Client: What is the target, and where does the binder sit?

Consultant: It is a metallopeptidase family protein. The site spans a sheet and its neighbouring helices and loops.

Client: Here is the target sequence: MVTIEEMGRMLDEIADSFPEEMFRELSGGIVLVPELKLNPMSVNSDLYILGEYHRGFNSGKYILIYYGSFMKVYGYMEESELKERLEHTLKHEFIHHLEALAGERGLEKEDAKNLFDYIMLRDWKSRK

And the starting minibinder, 89 residues long: MSARRRQFALIWRLTRLAREHFPEASPVAVMDVVAYIFQNMSVEEVEEALREGGDDGLLELLRRAFEEYEANPEEQNKEPSSSDSSVLR

Predicted structure:
């Protein structure tokens, strides 16, 4: 069973694969917390929040990843598959980060998704 | 180790200390406070506090940040912008 410390190392490895400009103004970074969090829209207590994007105190921005939720939903998976799910969640939260940055500059949210795709493609090409 | 990786390690340590020493604070309040610390201090400055005072040095940073947090309820965390969820069953 993947421990919280092991998942933290997975997050570090995934974060290293992202261009540094994705972390612009992300002062609180990516935080892995031990809690399990139910989605308030859950009817049968069976929908868990895996990650959240926060604009916190004094506009300090950070991404929360819920270890308890991940292990509840995906704890049966082997390490490599769990890491793929974790990466998918992180990409989702980074798109929200770019949406927030775009909104602060008066830009449309669709520009944030296009910017994310552009940055990821540019970084992929530079690594060839 | 990169500055970003050192920051991530410090965030983890600060979070654990905050939960131990400020158990009444919600997980979101803890993370708001930790993010606030790095909004106002470099990784190197937080590392210096740890080097000079150990965990007590970090606890002093947390205490001051919680004071600011509690004094400014209008600046506190609003609804998260979004979340990603999955169905267990």
């Amino acid at each position: 069973m993947v421990t919280i410390e092991e998942m933290g190392r997975m997050l570090d490895e995934i974060a290293d694969s992202f261009p540094e400009e994705m972390f612009r103004e992300l002062s609180g970074g990516i935080v892995l917390v031990p809690e399990l969090k139910l989605n308030p829209m859950s009817v049968n207590s069976d929908l868990y929040i895996l990650g959240e994007y926060h604009r916190g105190f004094n506009s300090g921005k950070y991404i929360l990843i819920y270890y308890g939720s991940f292990m509840k939903v995906y704890g049966y998976m082997e390490e490599s598959e769990l890491k793929e799910r974790l990466e998918h969640t992180l990409k989702h939260e980074f798109i929200h980060h770019l949406e927030a940055l775009a909104g602060e500059r008066g830009l449309e949210k669709e520009d944030a998704k296009n910017l994310f795709d552009y940055i990821m493609l540019r970084d992929w090409k530079s690594r060839k | 180790m990169s500055a970003r990786r050192r920051q991530f390690a410090l965030i983890w340590r600060l979070t654990r200390l905050a939960r131990e020493h400020f158990p009444e604070a919600s997980p979101v309040a803890v993370m708001d406070v930790v993010a606030y610390i790095f909004q106002n201090m470099s990784v190197e400055e937080v590392e210096e506090a740890l080097r000079e005072g150990g965990d007590d040095g970090l606890l002093e940073l947390l205490r001051r940040a919680f004071e600011e947090y509690e004094a400014n309820p209008e600046e506190q965390n609003k609804e998260p912008s979004s979340s990603d969820s999955s169905v267990l069953r």

Consultant: The binder's first two helices lie against the target, while its tail pairs with a target strand. None of these binders has been made or assayed, so all structures and outcomes are predictions.

Client: Give me a call on p.Pro80Ala with p.Leu88Arg: keep, cut, or indifferent?

Consultant: Indifferent; predicted binding is flat. Ala80 retains proline's contact with target His54 but not Glu52. Arg88 still touches target Asp46, but lacks leucine's backbone hydrogen bond there and its packing against Tyr48 and Lys72. These contacts seem dispensable, and the start remains the best design so far.

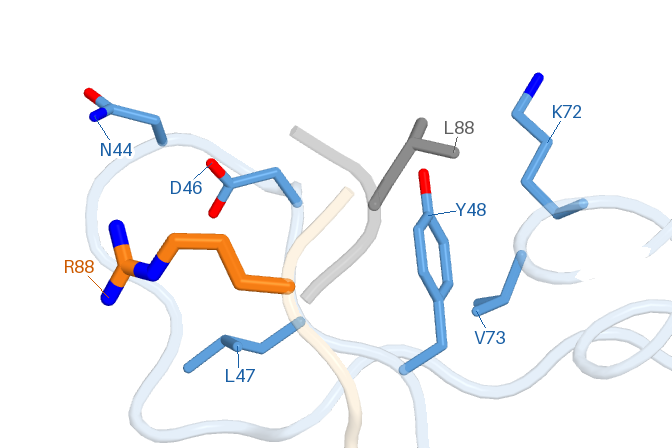
The edit p.Leu88Arg near target Asp46, Tyr48 and Lys72, with the old side chain gray, the new one orange and target residues blue. These views use one predicted model apiece and draw its polar contacts as dashes; the text counts only contacts that most of the models share.

Client: Does p.Ser86Met with p.Leu88Met leave affinity intact?

Consultant: Yes, predicted affinity is intact. Met86 trades serine's hydrogen bond to target Tyr74 for contact with Val73, while Met88, like leucine, lies against target Tyr48 and Lys72. Both keep their backbone bonds, which may explain the tolerance. Neither is carried forward.

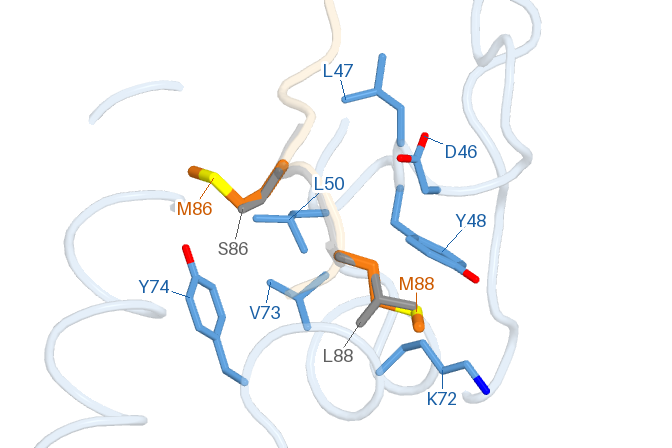
The edits p.Ser86Met and p.Leu88Met beside target Tyr48, Lys72, Val73 and Tyr74.

Client: Is complex formation favoured or disfavoured by p.Arg5Tyr with p.Asn72Leu?

Consultant: Disfavoured, by prediction. Binder Arg5 forms a salt bridge with target Asp16, and binder Asn72 touches target Phe57. Tyrosine cannot supply that charge, a plausible cost, but the variant cannot be placed reliably, so its contacts are unknown.

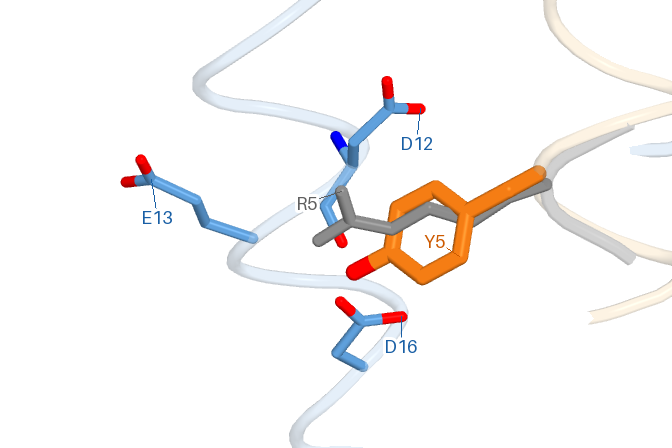
The edit p.Arg5Tyr, overlaid on the earlier pose, near target Asp12, Glu13 and Asp16.

Client: Keep or cut p.Arg4Met with p.Asp32Trp?

Consultant: Cut; predicted binding worsens greatly. Binder Arg4 pairs with target Asp16 and Glu20, while binder Asp32 hydrogen-bonds to target Tyr62 beside Gly56 and Phe57. No dependable arrangement emerges for the variant; lost charge pairing or added bulk could be responsible.

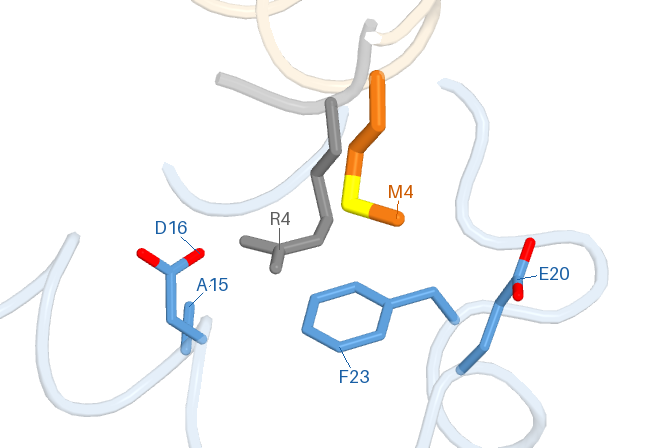
The edit p.Arg4Met beside target Ala15, Asp16, Glu20 and Phe23.

Client: Does affinity survive p.Tyr36Ile with p.Glu75Thr?

Consultant: No, computed affinity drops sharply. Binder Tyr36 and Glu75 both engage target Phe57 and Asn58. Shorter, branched side chains may cover that patch poorly, though the variant's placement is too uncertain to tell.

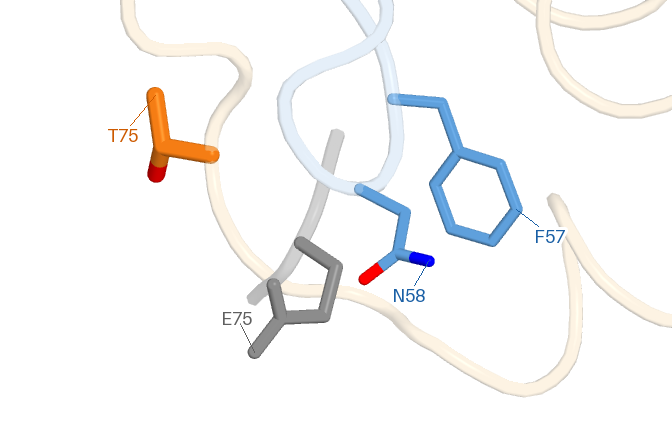
The edit p.Glu75Thr, overlaid on the earlier pose, beside target Phe57 and Asn58.

Client: Is complex formation favoured by p.Glu75Leu alone?

Consultant: Strongly favoured, by prediction, making this the best design so far. Leu75 preserves the contact with target Phe57 and the backbone bond to Asn58, and adds packing against Asn58. Nearby, binder Gln76 and Asn77 now reach target Phe57 and Arg55, respectively. Leucine probably suits the aromatic ring better than charged glutamate does.

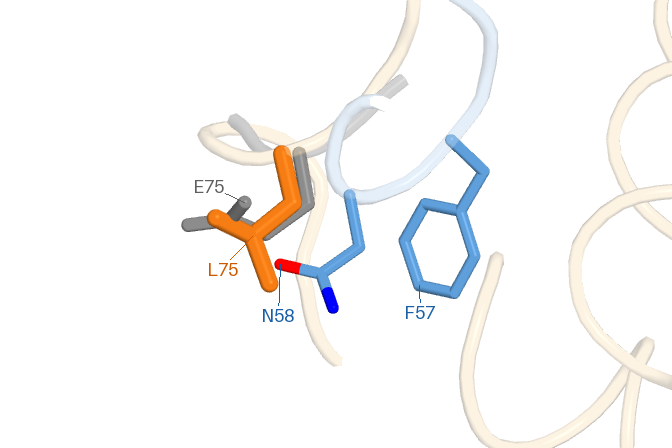
The edit p.Glu75Leu beside target Phe57 and Asn58.

Client: What is your call on p.Asp84Arg with p.Ser86Trp?

Consultant: Cut; modelled binding is far weaker. Binder Asp84 makes backbone bonds with target Leu50 and Gly51, as binder Ser86 does with target Tyr48. Their replacements merely rest against target Ile49 and Leu47. Together, the bulky residues appear to unzip the strand pairing.

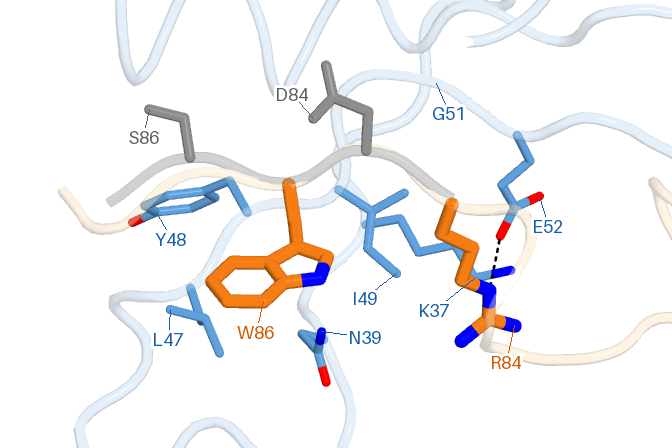
The edits p.Asp84Arg and p.Ser86Trp along target Leu47, Tyr48, Ile49 and Gly51.

Client: Does p.Ser82Leu with p.Asp84Val preserve affinity?

Consultant: No, predicted affinity falls steeply. Leu82 only grazes target Tyr53 and His96, which serine hydrogen-bonds to. Val84 touches target Glu52 but loses aspartate's backbone pairing and its bond to target Thr89. Binder Ser86 also loses its backbone bond, suggesting a broadly loosened tail.

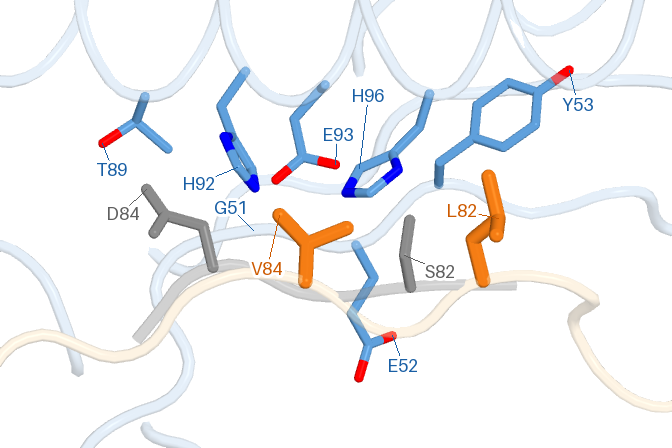
The edits p.Ser82Leu and p.Asp84Val near target Glu52, Tyr53, Thr89 and His96.

Client: Does p.Ile11Met favour or disfavour the complex?

Consultant: It is predicted to disfavour it. Met11 keeps isoleucine's contact with target Gly28 and adds Val31, but binder Phe8 loses target Phe23 and Gly29. The longer side chain may disturb how the first helix sits.

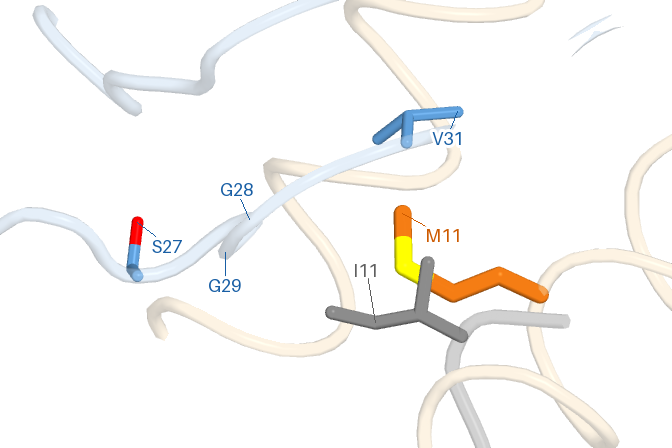
The edit p.Ile11Met beside target Gly28, Gly29 and Val31.

Client: Keep, cut, or indifferent for p.Ile11Val with p.Arg19Lys?

Consultant: Cut; expected binding is much worse. Val11 scarcely reaches target Gly28, and Lys19 does not maintain arginine's salt bridge with target Glu35. Both edits conserve chemical character but shorten the side chain, so reach may matter at either position.

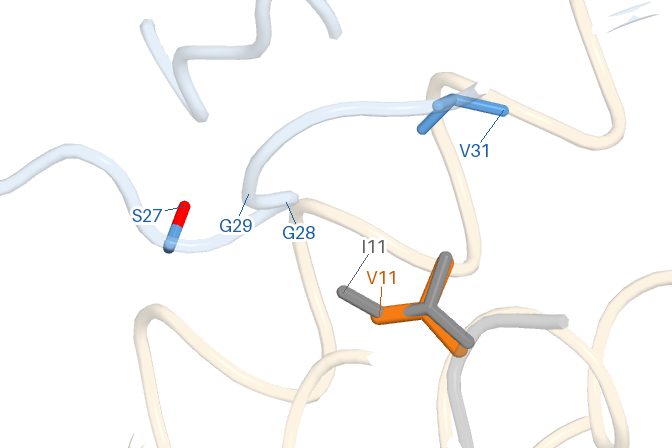
The edit p.Ile11Val beside target Gly28, Gly29 and Val31.

Client: Does p.Gln76Trp leave affinity intact?

Consultant: No, modelled affinity drops a long way. Trp76 touches target Asn58 in place of Phe57. Farther off, binder Phe8 loses target Phe23 and Gly29, and binder Ile11 moves from target Gly28 to Val31. Accommodating the large ring may unsettle the wider interface.

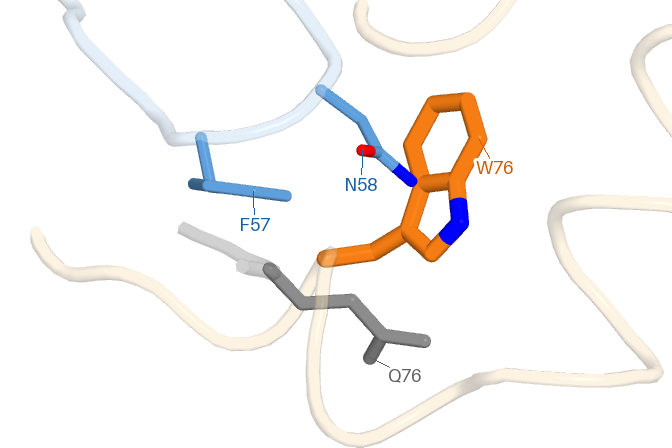
The edit p.Gln76Trp beside target Phe57 and Asn58.

Client: Is the complex favoured or disfavoured by p.Pro27Leu with p.Ser81Ala?

Consultant: Favoured in the predictions, so both join the best design so far. Binder Pro27 hardly meets the target, whereas Leu27 settles against its hydrophobic Val33 and Leu64. Ala81 exchanges serine's backbone bond with target Tyr53 for packing against Glu52 and His54. Covering the hydrophobic patch is an appealing explanation, but neither edit is assessed alone.

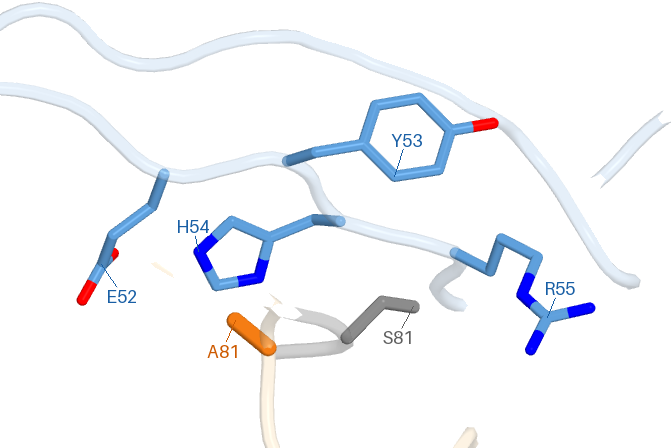
The edit p.Ser81Ala beside target Glu52, Tyr53 and His54.

Client: Give me a call on p.Thr15Val.

Consultant: Indifferent; computed binding is level. Val15 meets target Val31, where threonine has no lasting contact, but binder Arg5 loses its contact with target Asp12. The best design so far stands.

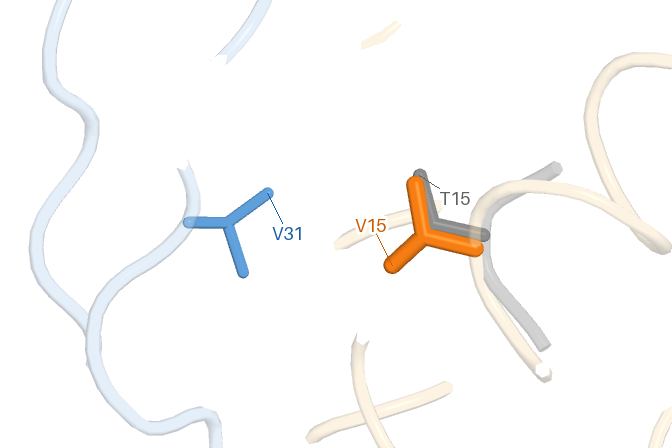
The edit p.Thr15Val beside target Val31.

Client: Does affinity hold with p.Glu24Gly?

Consultant: Yes, it is predicted to hold. Neither residue consistently touches the target from this binder loop, which probably explains the tolerance. The edit is not carried forward.

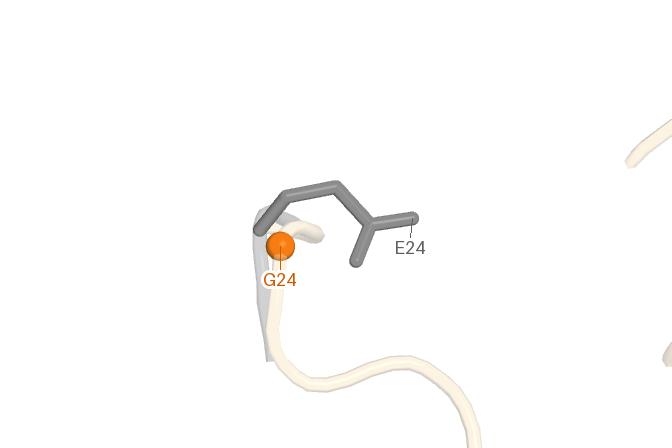
The edit p.Glu24Gly, with no target residue close enough to draw.

Client: Is complex formation favoured by p.Trp12Lys with p.Thr15Val?

Consultant: Favoured, by prediction; both enter the best design so far. Binder Trp12 only brushes target Leu32, whereas Lys12 forms a salt bridge with target Asp12. Binder Val15 again meets target Val31. Since valine alone changes little, the charge pair likely supplies the gain, though it may need valine alongside.

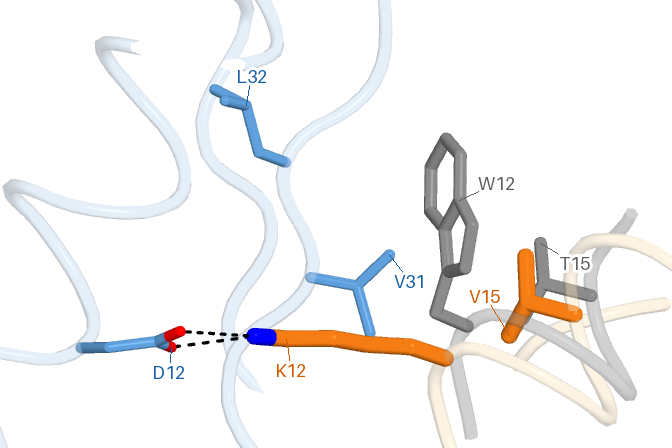
The edits p.Trp12Lys and p.Thr15Val near target Asp12, Val31 and Leu32.

Client: Keep or cut p.Val15Trp with p.Asp32Val?

Consultant: Cut; predicted binding worsens. Trp15 reaches target Val33 as well as Val31. Val32 gives up aspartate's hydrogen bond to target Tyr62 and moves from Gly56 and Phe57 to Asn58 and Ser59. The binder shifts, and its Arg4 loses the salt bridge to target Asp16. Either edit could drive that movement.

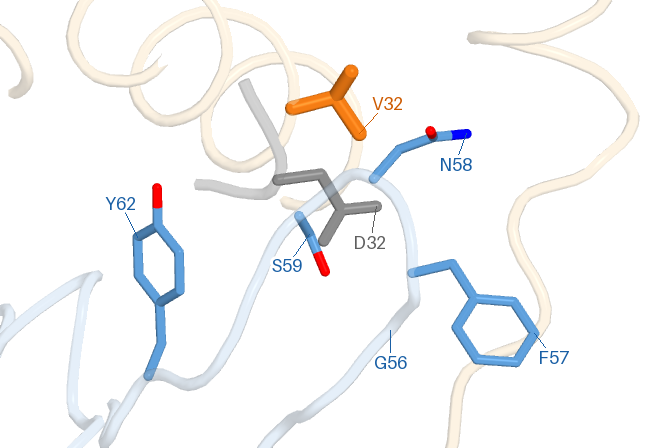
The edit p.Asp32Val near target Phe57, Asn58, Ser59 and Tyr62.

Client: Does p.Ser82Leu with p.Ser86Leu leave affinity intact?

Consultant: Yes, expected affinity is about the same, and neither is adopted. Both leucines retain the serines' backbone bonds. Leu82 lies against target Tyr53 and His96, while Leu86 replaces a hydrogen bond to target Tyr74 with packing against Val73 and Tyr74. This casts suspicion on p.Asp84Val in the earlier pairing with p.Ser82Leu, although the surrounding design differs.

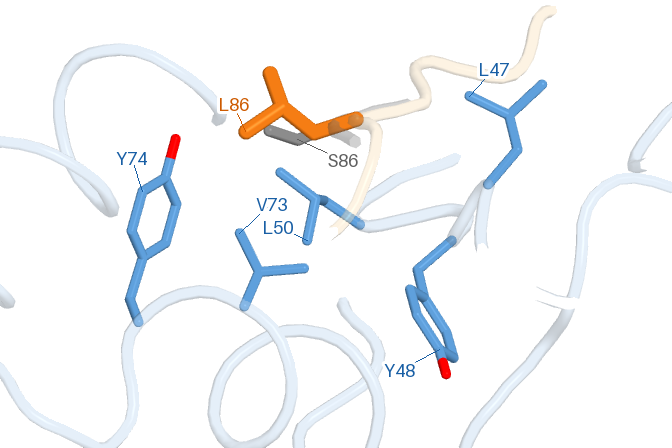
The edit p.Ser86Leu beside target Leu50, Val73 and Tyr74.

Client: Does p.Leu27Phe with p.Ala35Ser favour or disfavour the complex?

Consultant: The prediction is that it disfavours it. Phe27 keeps target Val33 but swaps Leu64 for Val31, which binder Val15 stops touching. Ser35 loses alanine's packing against target Gly60 and adds hydrogen bonds to the backbones of Gly28 and Lys61. The ring may crowd its neighbour, or the new bonds may not repay the cost of stripping water from a hydroxyl.

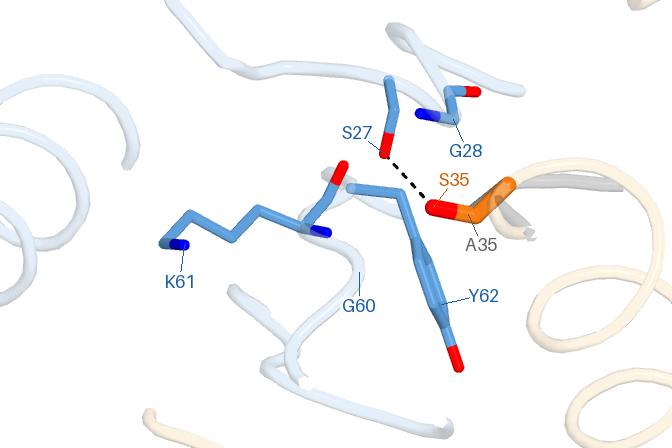
The edit p.Ala35Ser among target Ser27, Gly28, Gly60, Lys61 and Tyr62.

Client: Which design is best overall?

Consultant: The variant carrying p.Trp12Lys, p.Thr15Val, p.Pro27Leu, p.Glu75Leu and p.Ser81Ala. It is predicted to bind far better than the start, with a confidently modelled interface. Its sequence is: MSARRRQFALIKRLVRLAREHFPEASLVAVMDVVAYIFQNMSVEEVEEALREGGDDGLLELLRRAFEEYEANPELQNKEPASSDSSVLR

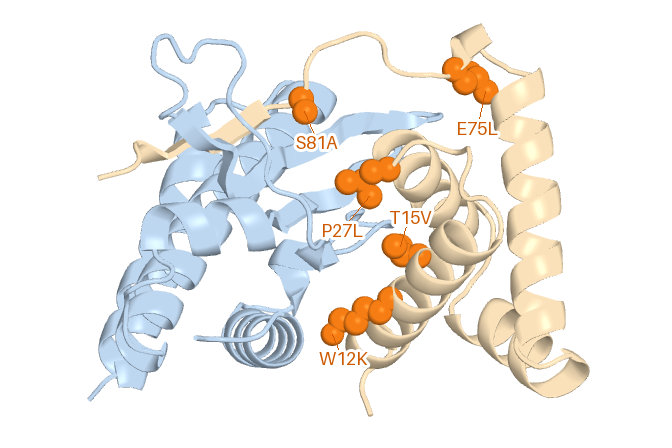
The whole final complex, with the target pale blue, the binder pale orange and side chains that differ from the start as orange spheres.

Client: What does this target want from a binder?

Consultant: The predictions favour hydrophobic cover for target Phe57, most clearly from binder Leu75, with Tyr36 and Gln76 alongside. They favour positive side chains at binder positions 4, 5, 12 and 19, facing target Asp12, Asp16, Glu20 and Glu35, although that evidence comes from paired edits.

On the binder's helices, the preferred design also places Phe8 and Ile11 against the target's glycine-rich stretch, leucine at 27 against target Val33 and Leu64, aspartate at 32 by target Tyr62, and a small alanine at 35. In the binder's tail, backbone pairing seems to matter most: retain Asp84, while positions 80, 82, 86 and 88 tolerate some substitution.

The predictions argue against replacing binder Ile11, putting tryptophan at 76, or making combinations that remove binder Asp32 or Asp84. Judge any added contact by what it displaces elsewhere.